# Nanobody replacements at the surface of HypA

The binder covered a patch of HypA where the N-terminal helix meets strands and loops near the C-terminus, mixing aliphatic side chains, charged groups and exposed backbone. HypA is a bacterial hydrogenase maturation factor, and the binder was a 113-residue nanobody. All structures and effects on binding here were computational calls from modelled interfaces, not measurements.

Target sequence: MSIAVNIIDILKGEMEKHDAARLKGVKLKIGELTAIEPESLRFCFEALTEGTNMEGAALTIEEISLKGKCLTCNTTFKLDRYFTTLCPRCGGKPGNLISGRELDIESMEIE

Starting nanobody: QVQLVESGGGLVQPGRSLRLSCAASGYLTVLRSRAWYRQAPGKQRELVASINIVGGTDYADSVKGRFTISRDNGKNTVYLQMNSLKPEDTAVYYCNVGDEEYWGQGTQVTVSS

Here is the predicted structure of the unmutated complex.
Amino acid sequence: MSIAVNIIDILKGEMEKHDAARLKGVKLKIGELTAIEPESLRFCFEALTEGTNMEGAALTIEEISLKGKCLTCNTTFKLDRYFTTLCPRCGGKPGNLISGRELDIESMEIE
Amino acid sequence: QVQLVESGGGLVQPGRSLRLSCAASGYLTVLRSRAWYRQAPGKQRELVASINIVGGTDYADSVKGRFTISRDNGKNTVYLQMNSLKPEDTAVYYCNVGDEEYWGQGTQVTVSS
Repeated sequence: MSIAVNIIDILKGEMEKHDAARLKGVKLKIGELTAIEPESLRFCFEALTEGTNMEGAALTIEEISLKGKCLTCNTTFKLDRYFTTLCPRCGGKPGNLISGRELDIESMEIE
Repeated sequence: QVQLVESGGGLVQPGRSLRLSCAASGYLTVLRSRAWYRQAPGKQRELVASINIVGGTDYADSVKGRFTISRDNGKNTVYLQMNSLKPEDTAVYYCNVGDEEYWGQGTQVTVSS
């Protein structure tokens, strides 16, 4: 709920800067580590935009996997939220996160 | 095109502070998550701090309590306040926008007696 409200407030601000009459679409990138459930976000977005100039906007969500790089062999692999997954090539522990923390508005379409 | 310009690096003694800035320009960069990474000679680049579009922050364990990331969307600028600096903080610090596709050229931070 609060994430959807925050995103909507950001979109309102951008629409005002461009004197937009309506929001037609928005594309989000959402990392796995954010723990945001896409369909829950979509439901909240639709509910909160009902009756506004954002109603009916196409919400496109790209989910970004949580990935890290092996400390031993540098292989990139998917991680679980609790970082218990080991490197599938050598069994080493994950090092730095490469992706999965994203929360971006990649694009918006206005009228 | 996305452009990132880091500033604020320098040579300081242990225990001192520095504030790094990263000004961004380009398509919708103010609507992206931002991050600071660092790389010491001979080591892998590591995440230092990140901040998303709703103000959520995350920090490497080695800098928690000493470093603070913040953003000023009016200036499309992200800051890294680095307090209580230690020699192990010596590195080139890079700012990053979003999906790791866009990087600045880096600013050197050296902490030495």

Numbering runs sequentially along each chain and follows no antibody scheme.

## 1. S33V

Binder Ser33, in CDR1, hydrogen-bonded to target Asp104 through both side chain and backbone. The S33V change was predicted to hurt binding and was dropped. The variant had no reliable pose, perhaps because valine lacks the hydroxyl that engaged Asp104.

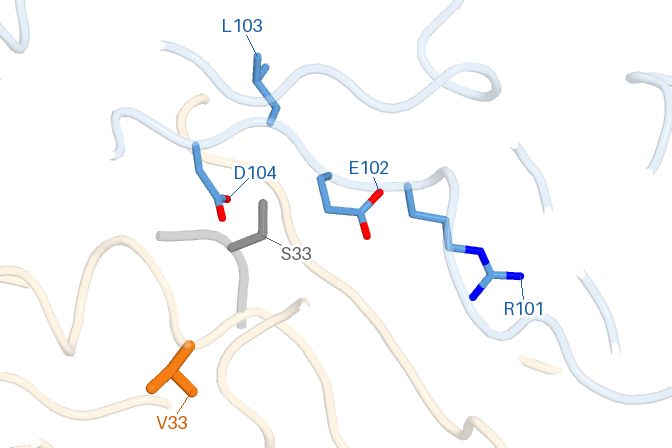
S33V laid onto the earlier pose near target Leu103 and Asp104, with the old side chain gray, the new one orange and target residues blue. Here and below, any dashes link polar atoms that lie close in one sampled model; some don't hold up in repeat predictions, and the text doesn't count them.

## 2. L31F+R32E

In CDR1, Leu31 packed against target Glu14 and Ile105 and shared a backbone hydrogen bond with Ile105. Arg32 formed a salt bridge with target Asp104 but lay near the like-charged Lys29. Engineered into the best design so far, L31F+R32E greatly loosened predicted binding and was discarded. Its placement was uncertain. Glutamate may have repelled Asp104, though neither replacement was tested alone.

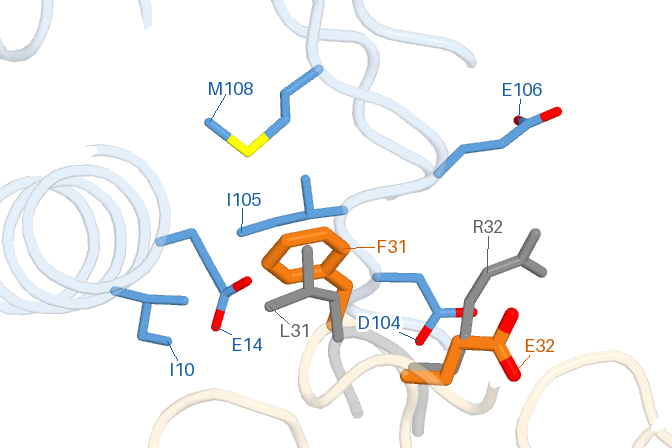
L31F+R32E near target Glu14, Asp104 and Ile105.

## 3. Y27F+D58S

CDR1 Tyr27 had no steady target contact, while CDR2 Asp58 formed a salt bridge with target Arg101. Y27F+D58S left the binder about equally potent in prediction and was not kept. Neither new residue touched the target consistently, suggesting that the salt bridge contributed little overall.

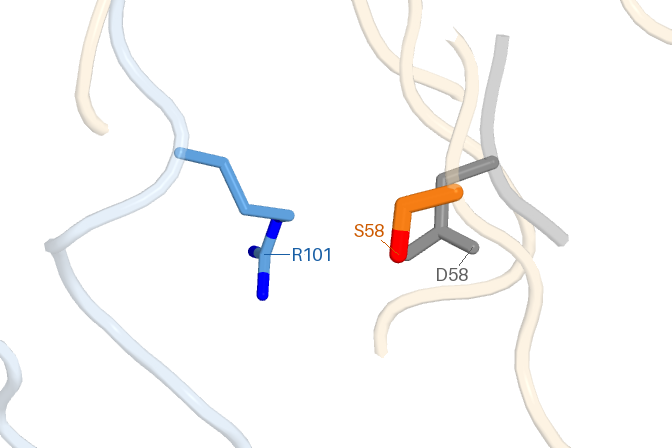
D58S near target Arg101.

## 4. E100L

CDR3 Glu100 rested against target Ile98. Summary for E100L: a predicted neutral change, not adopted. Leucine kept that contact, while binder Asp58 lost its salt bridge to Arg101. Extra hydrophobicity here brought no evident net benefit.

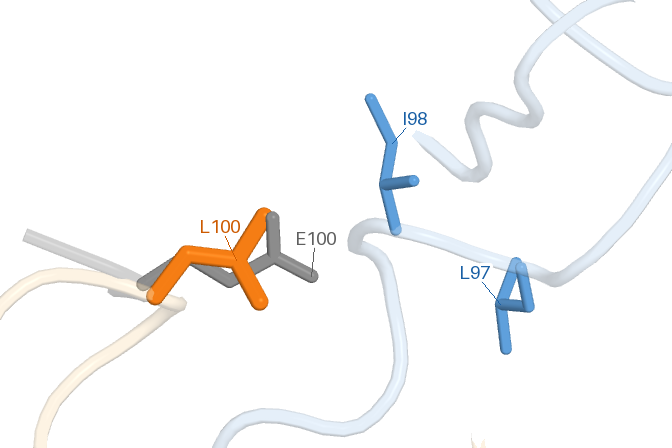
E100L beside target Leu97 and Ile98.

## 5. L31Y

Binder Leu31 lay against target Glu14 and Ile105. The L31Y change was computed to be neutral for binding, so leucine stayed. Tyrosine preserved the backbone bond to Ile105, reached target Ile10 and hydrogen-bonded to Glu14. Binder Ile53 lost contact with Asp104, which may have offset those gains.

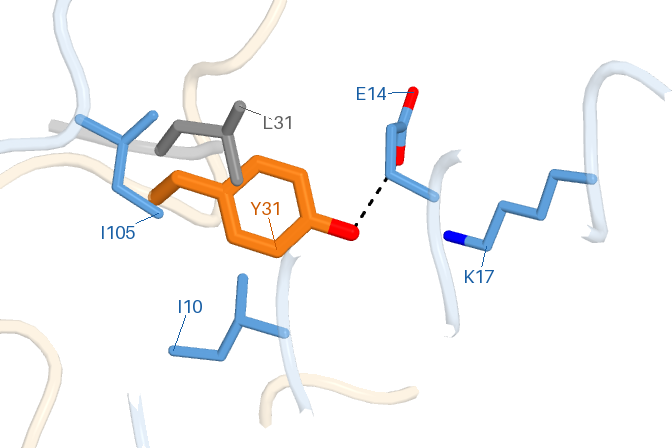
L31Y among target Ile10, Glu14, Lys17 and Ile105.

## 6. L31F+V54F

Leu31 contacted target Glu14 and Ile105, and CDR2 Val54 contacted target Asn6 and Leu103. Introduced together, L31F+V54F loosened modelled binding and were dropped. No dependable pose emerged. Since position 31 had accepted tyrosine, crowding at 54 was plausible, although Phe31 also lacked tyrosine's hydroxyl.

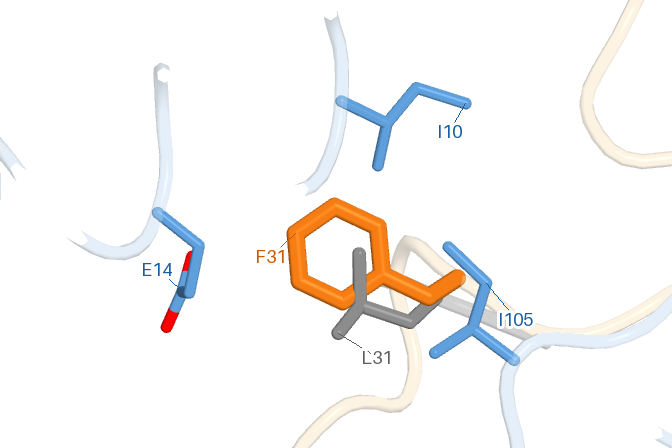
L31F near target Ile10, Glu14 and Ile105.

## 7. L31Y+R32S

Leu31 sat on target Glu14 and Ile105, and Arg32 paired with target Asp104. L31Y+R32S was expected to render the binder less potent and was not kept. The complex could not be modelled confidently. Because L31Y alone was neutral, the loss pointed to R32S, probably because serine is too short and uncharged to replace arginine.

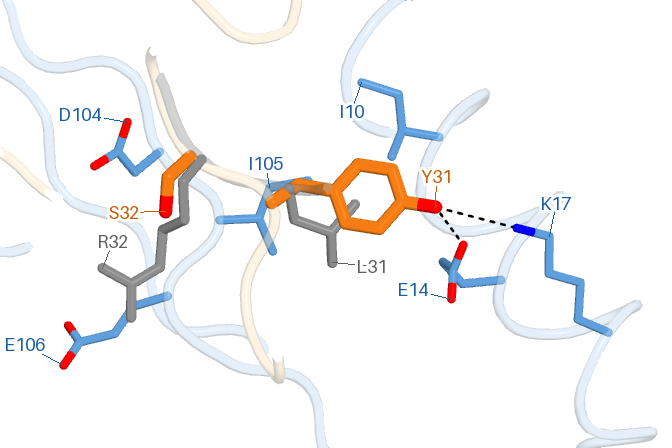
L31Y+R32S near target Glu14, Asp104 and Ile105.

## 8. R32Y+I53F

Arg32 bridged to target Asp104, while CDR2 Ile53 nestled among target Ile10, Leu103, Asp104 and Ile105. Summary for R32Y+I53F: a large predicted setback, discarded. With no trustworthy pose, lost charge and a ring crowding the Ile53 site both remained possible causes.

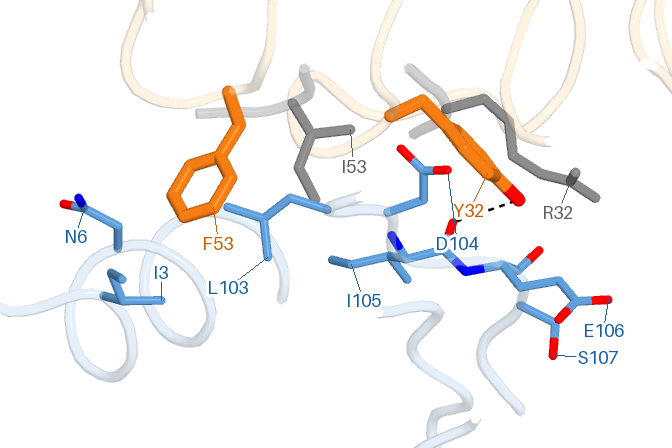
R32Y+I53F near target Leu103, Asp104 and Ile105.

## 9. S33A+N52G

Ser33 hydrogen-bonded to target Asp104, and CDR2 Asn52 leaned on target Leu103. The S33A+N52G change hurt predicted binding and was dropped. The binder's position was unresolved. Alanine, like valine, removed the hydroxyl, but glycine may also have cost packing or loosened CDR2.

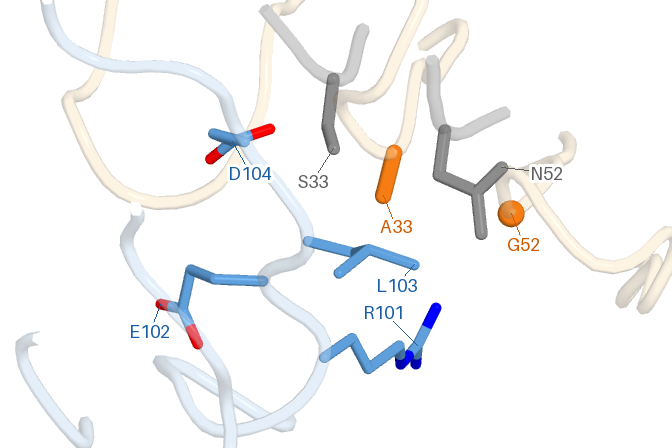
S33A+N52G beside target Leu103 and Asp104.

## 10. S33T+V54I

Ser33 bonded to target Asp104, and Val54 touched target Asn6 and Leu103. Engineered into the starting nanobody, S33T+V54I tightened predicted binding, giving a new best design so far. Thr33 retained the hydrogen bonds, and Ile54 added contact with target Ile3. Threonine resembles valine in shape, so the contrast with S33V suggested that the hydroxyl mattered. The gain could not be assigned to either replacement alone.

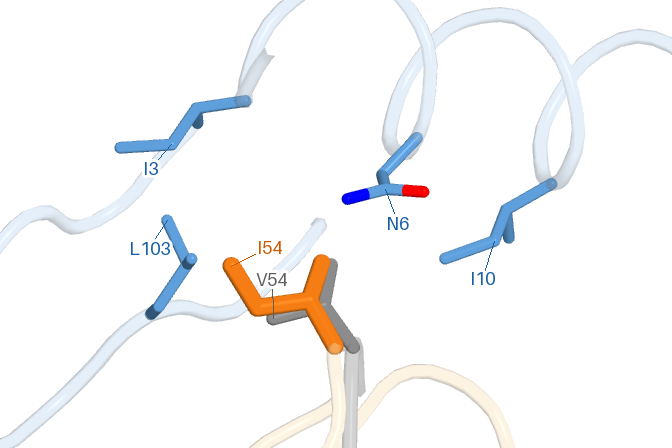
V54I among target Ile3, Asn6, Ile10 and Leu103.

## 11. D58L

Binder Asp58 now lay against target Arg101 without a salt bridge. D58L was predicted to render the binder more potent and was carried forward. Leu58 packed on target Leu33, while Arg101 gained a hydrogen bond from framework Tyr37 and contact with framework Leu47. Leucine probably reached a hydrophobic surface that aspartate and serine could not use.

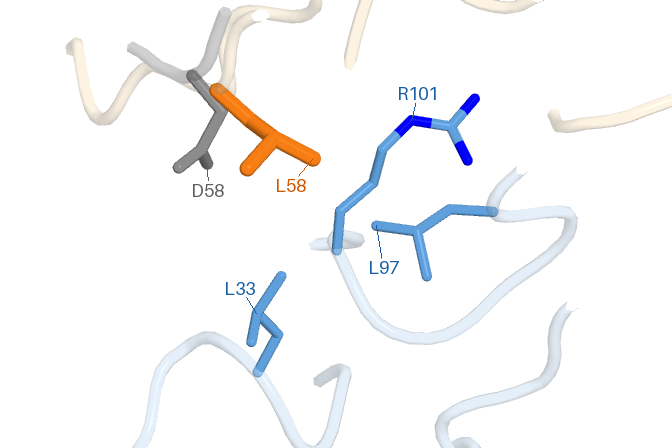
D58L near target Leu33, Leu97 and Arg101.

## 12. L28G+N52G

CDR1 Leu28 only grazed target Glu14, Glu106 and Ser107, while Asn52 contacted target Leu103. Summary for L28G+N52G: a large computed setback, not retained. No convincing pose was found. Two glycines may have made the loops too flexible, besides removing packing. Both designs containing N52G lost ground, but each carried another replacement.

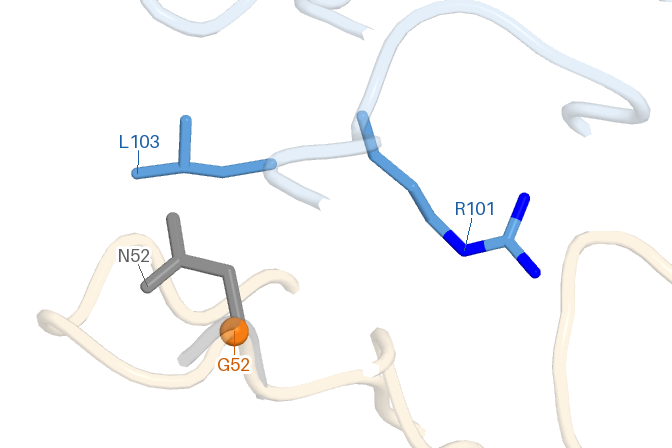
N52G laid onto the earlier pose near target Arg101 and Leu103.

## 13. L31I+R32G

Leu31 still packed on target Glu14 and Ile105 and bonded to the Ile105 backbone, while Arg32 rested on target Asp104. The L31I+R32G change was predicted to hurt binding severely and was dropped. Its binding geometry was uncertain. Losing arginine fitted the earlier pattern, though isoleucine's branching near the backbone may also have disturbed CDR1.

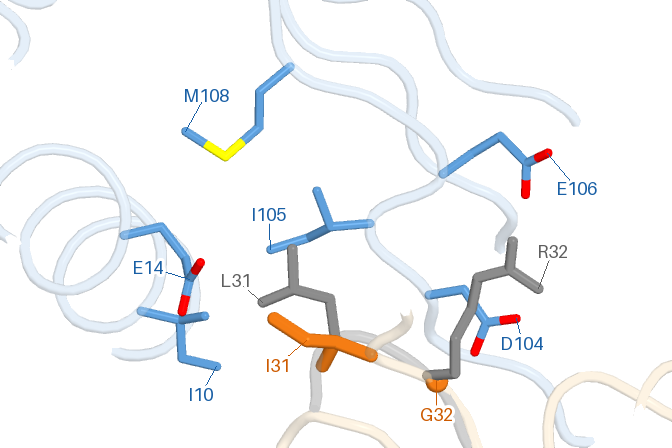
L31I+R32G laid onto the earlier pose near target Glu14, Asp104 and Ile105.

## 14. I53F+I54F

Ile53 packed against target Ile10, Leu103 and Ile105, and Ile54 against target Ile3, Asn6 and Leu103. Built into the best design so far, I53F+I54F sharply loosened modelled binding and was discarded. The variant could not be placed reliably. Adjacent rings were probably too bulky for this site between helix and strand.

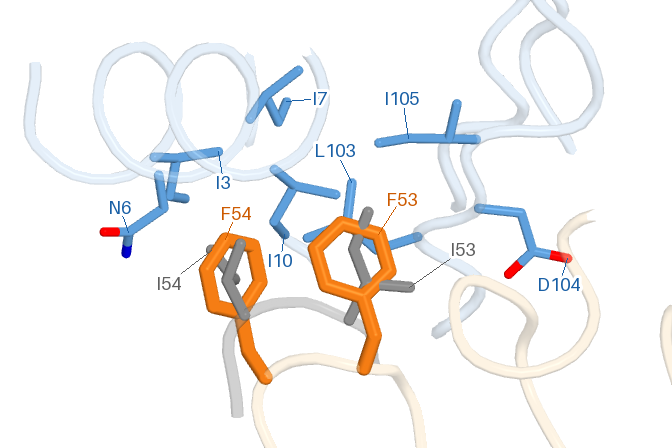
I53F+I54F among target Ile3, Asn6, Ile10, Leu103 and Ile105.

## 15. D99H

CDR3 Asp99 formed a salt bridge with target Arg101 but pressed against the like-charged Glu102. D99H left the binder about equally potent in prediction and was not adopted. Histidine touched target Ser99 and hydrogen-bonded to Glu102. Elsewhere, binder Arg32 engaged Glu106 and Gln44 bonded to the Leu71 backbone, while Leu58 left Leu33. These gains and losses may have cancelled.

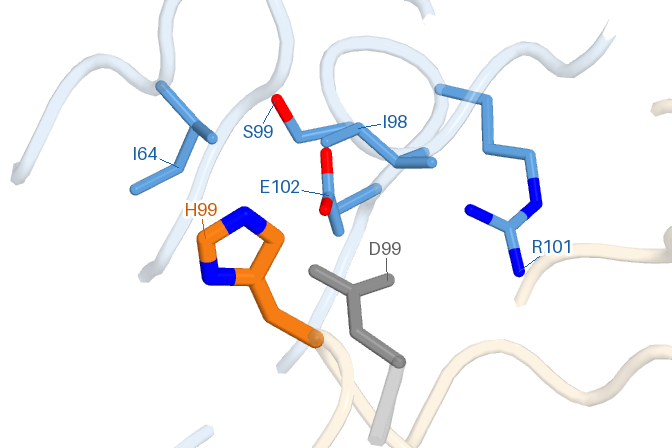
D99H near target Ser99, Arg101 and Glu102.

## 16. L58Y+D99A

Binder Leu58 contacted target Leu33, and Asp99 sat by target Arg101 and Glu102. Summary for L58Y+D99A: a predicted improvement, which was kept. Tyr58 spanned target Leu33 and Leu97, and framework Leu47 also reached Leu97. Ala99 only brushed target Ile98 and Glu102. Broader hydrophobic coverage, relief of charge repulsion or both could explain the gain.

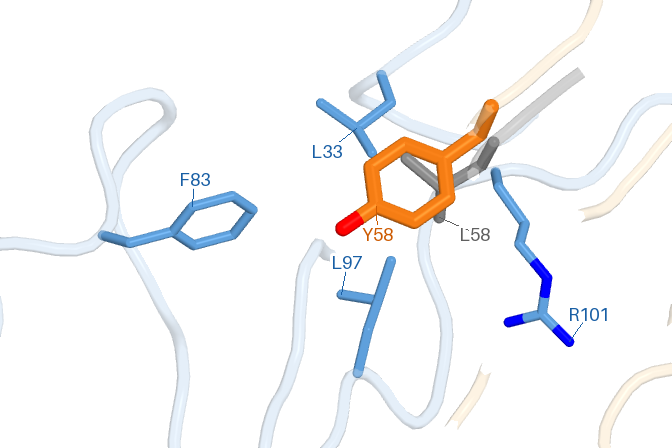
L58Y near target Leu33, Phe83, Leu97 and Arg101.

## The resulting design

The best design overall was design 16, carrying S33T+V54I+D58Y+D99A relative to the start. Its predicted binding was far better than the starting nanobody's, and its interface was modelled confidently.

Final nanobody: QVQLVESGGGLVQPGRSLRLSCAASGYLTVLRTRAWYRQAPGKQRELVASINIIGGTYYADSVKGRFTISRDNGKNTVYLQMNSLKPEDTAVYYCNVGAEEYWGQGTQVTVSS

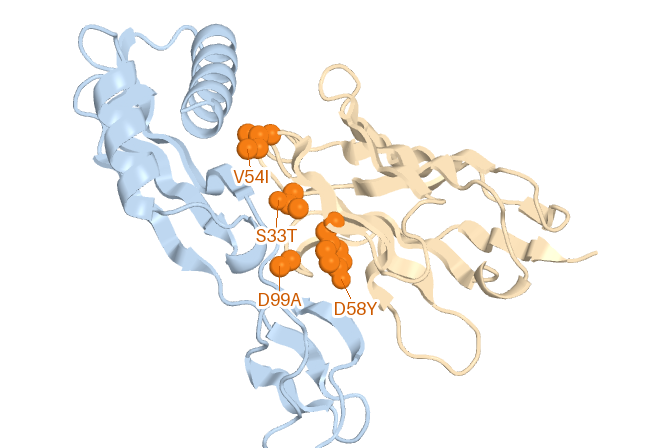
The final complex, with the target pale blue, the binder pale orange and side chains differing from the start as orange spheres.

## What HypA wants from a binder

The predictions favored a CDR1 fastened along target Leu103 to Glu106. Binder position 31 accepted leucine or tyrosine, both keeping the backbone bond to Ile105. Position 32 favored arginine, which ended up packed on Asp104 and salt-bridged to Glu106. Position 33 favored a small hydroxyl-bearing residue facing Asp104.

In CDR2, the favored arrangement put Asn52 against target Leu103 and isoleucines at 53 and 54 against Ile3, Ile10, Leu103 and Ile105. Position 58 did best with leucine or tyrosine reaching target Leu33. Framework Tyr37, Arg45 and Leu47 supported the interface around target Asn96, Leu97 and Arg101, while CDR3 needed no acid at 99 or 100.

The predictions argued against removing the hydroxyl at 33 or replacing Arg32. On evidence from paired replacements only, they also disfavored phenylalanine at 31, 53 or 54, isoleucine at 31, and glycine at 28 or 52.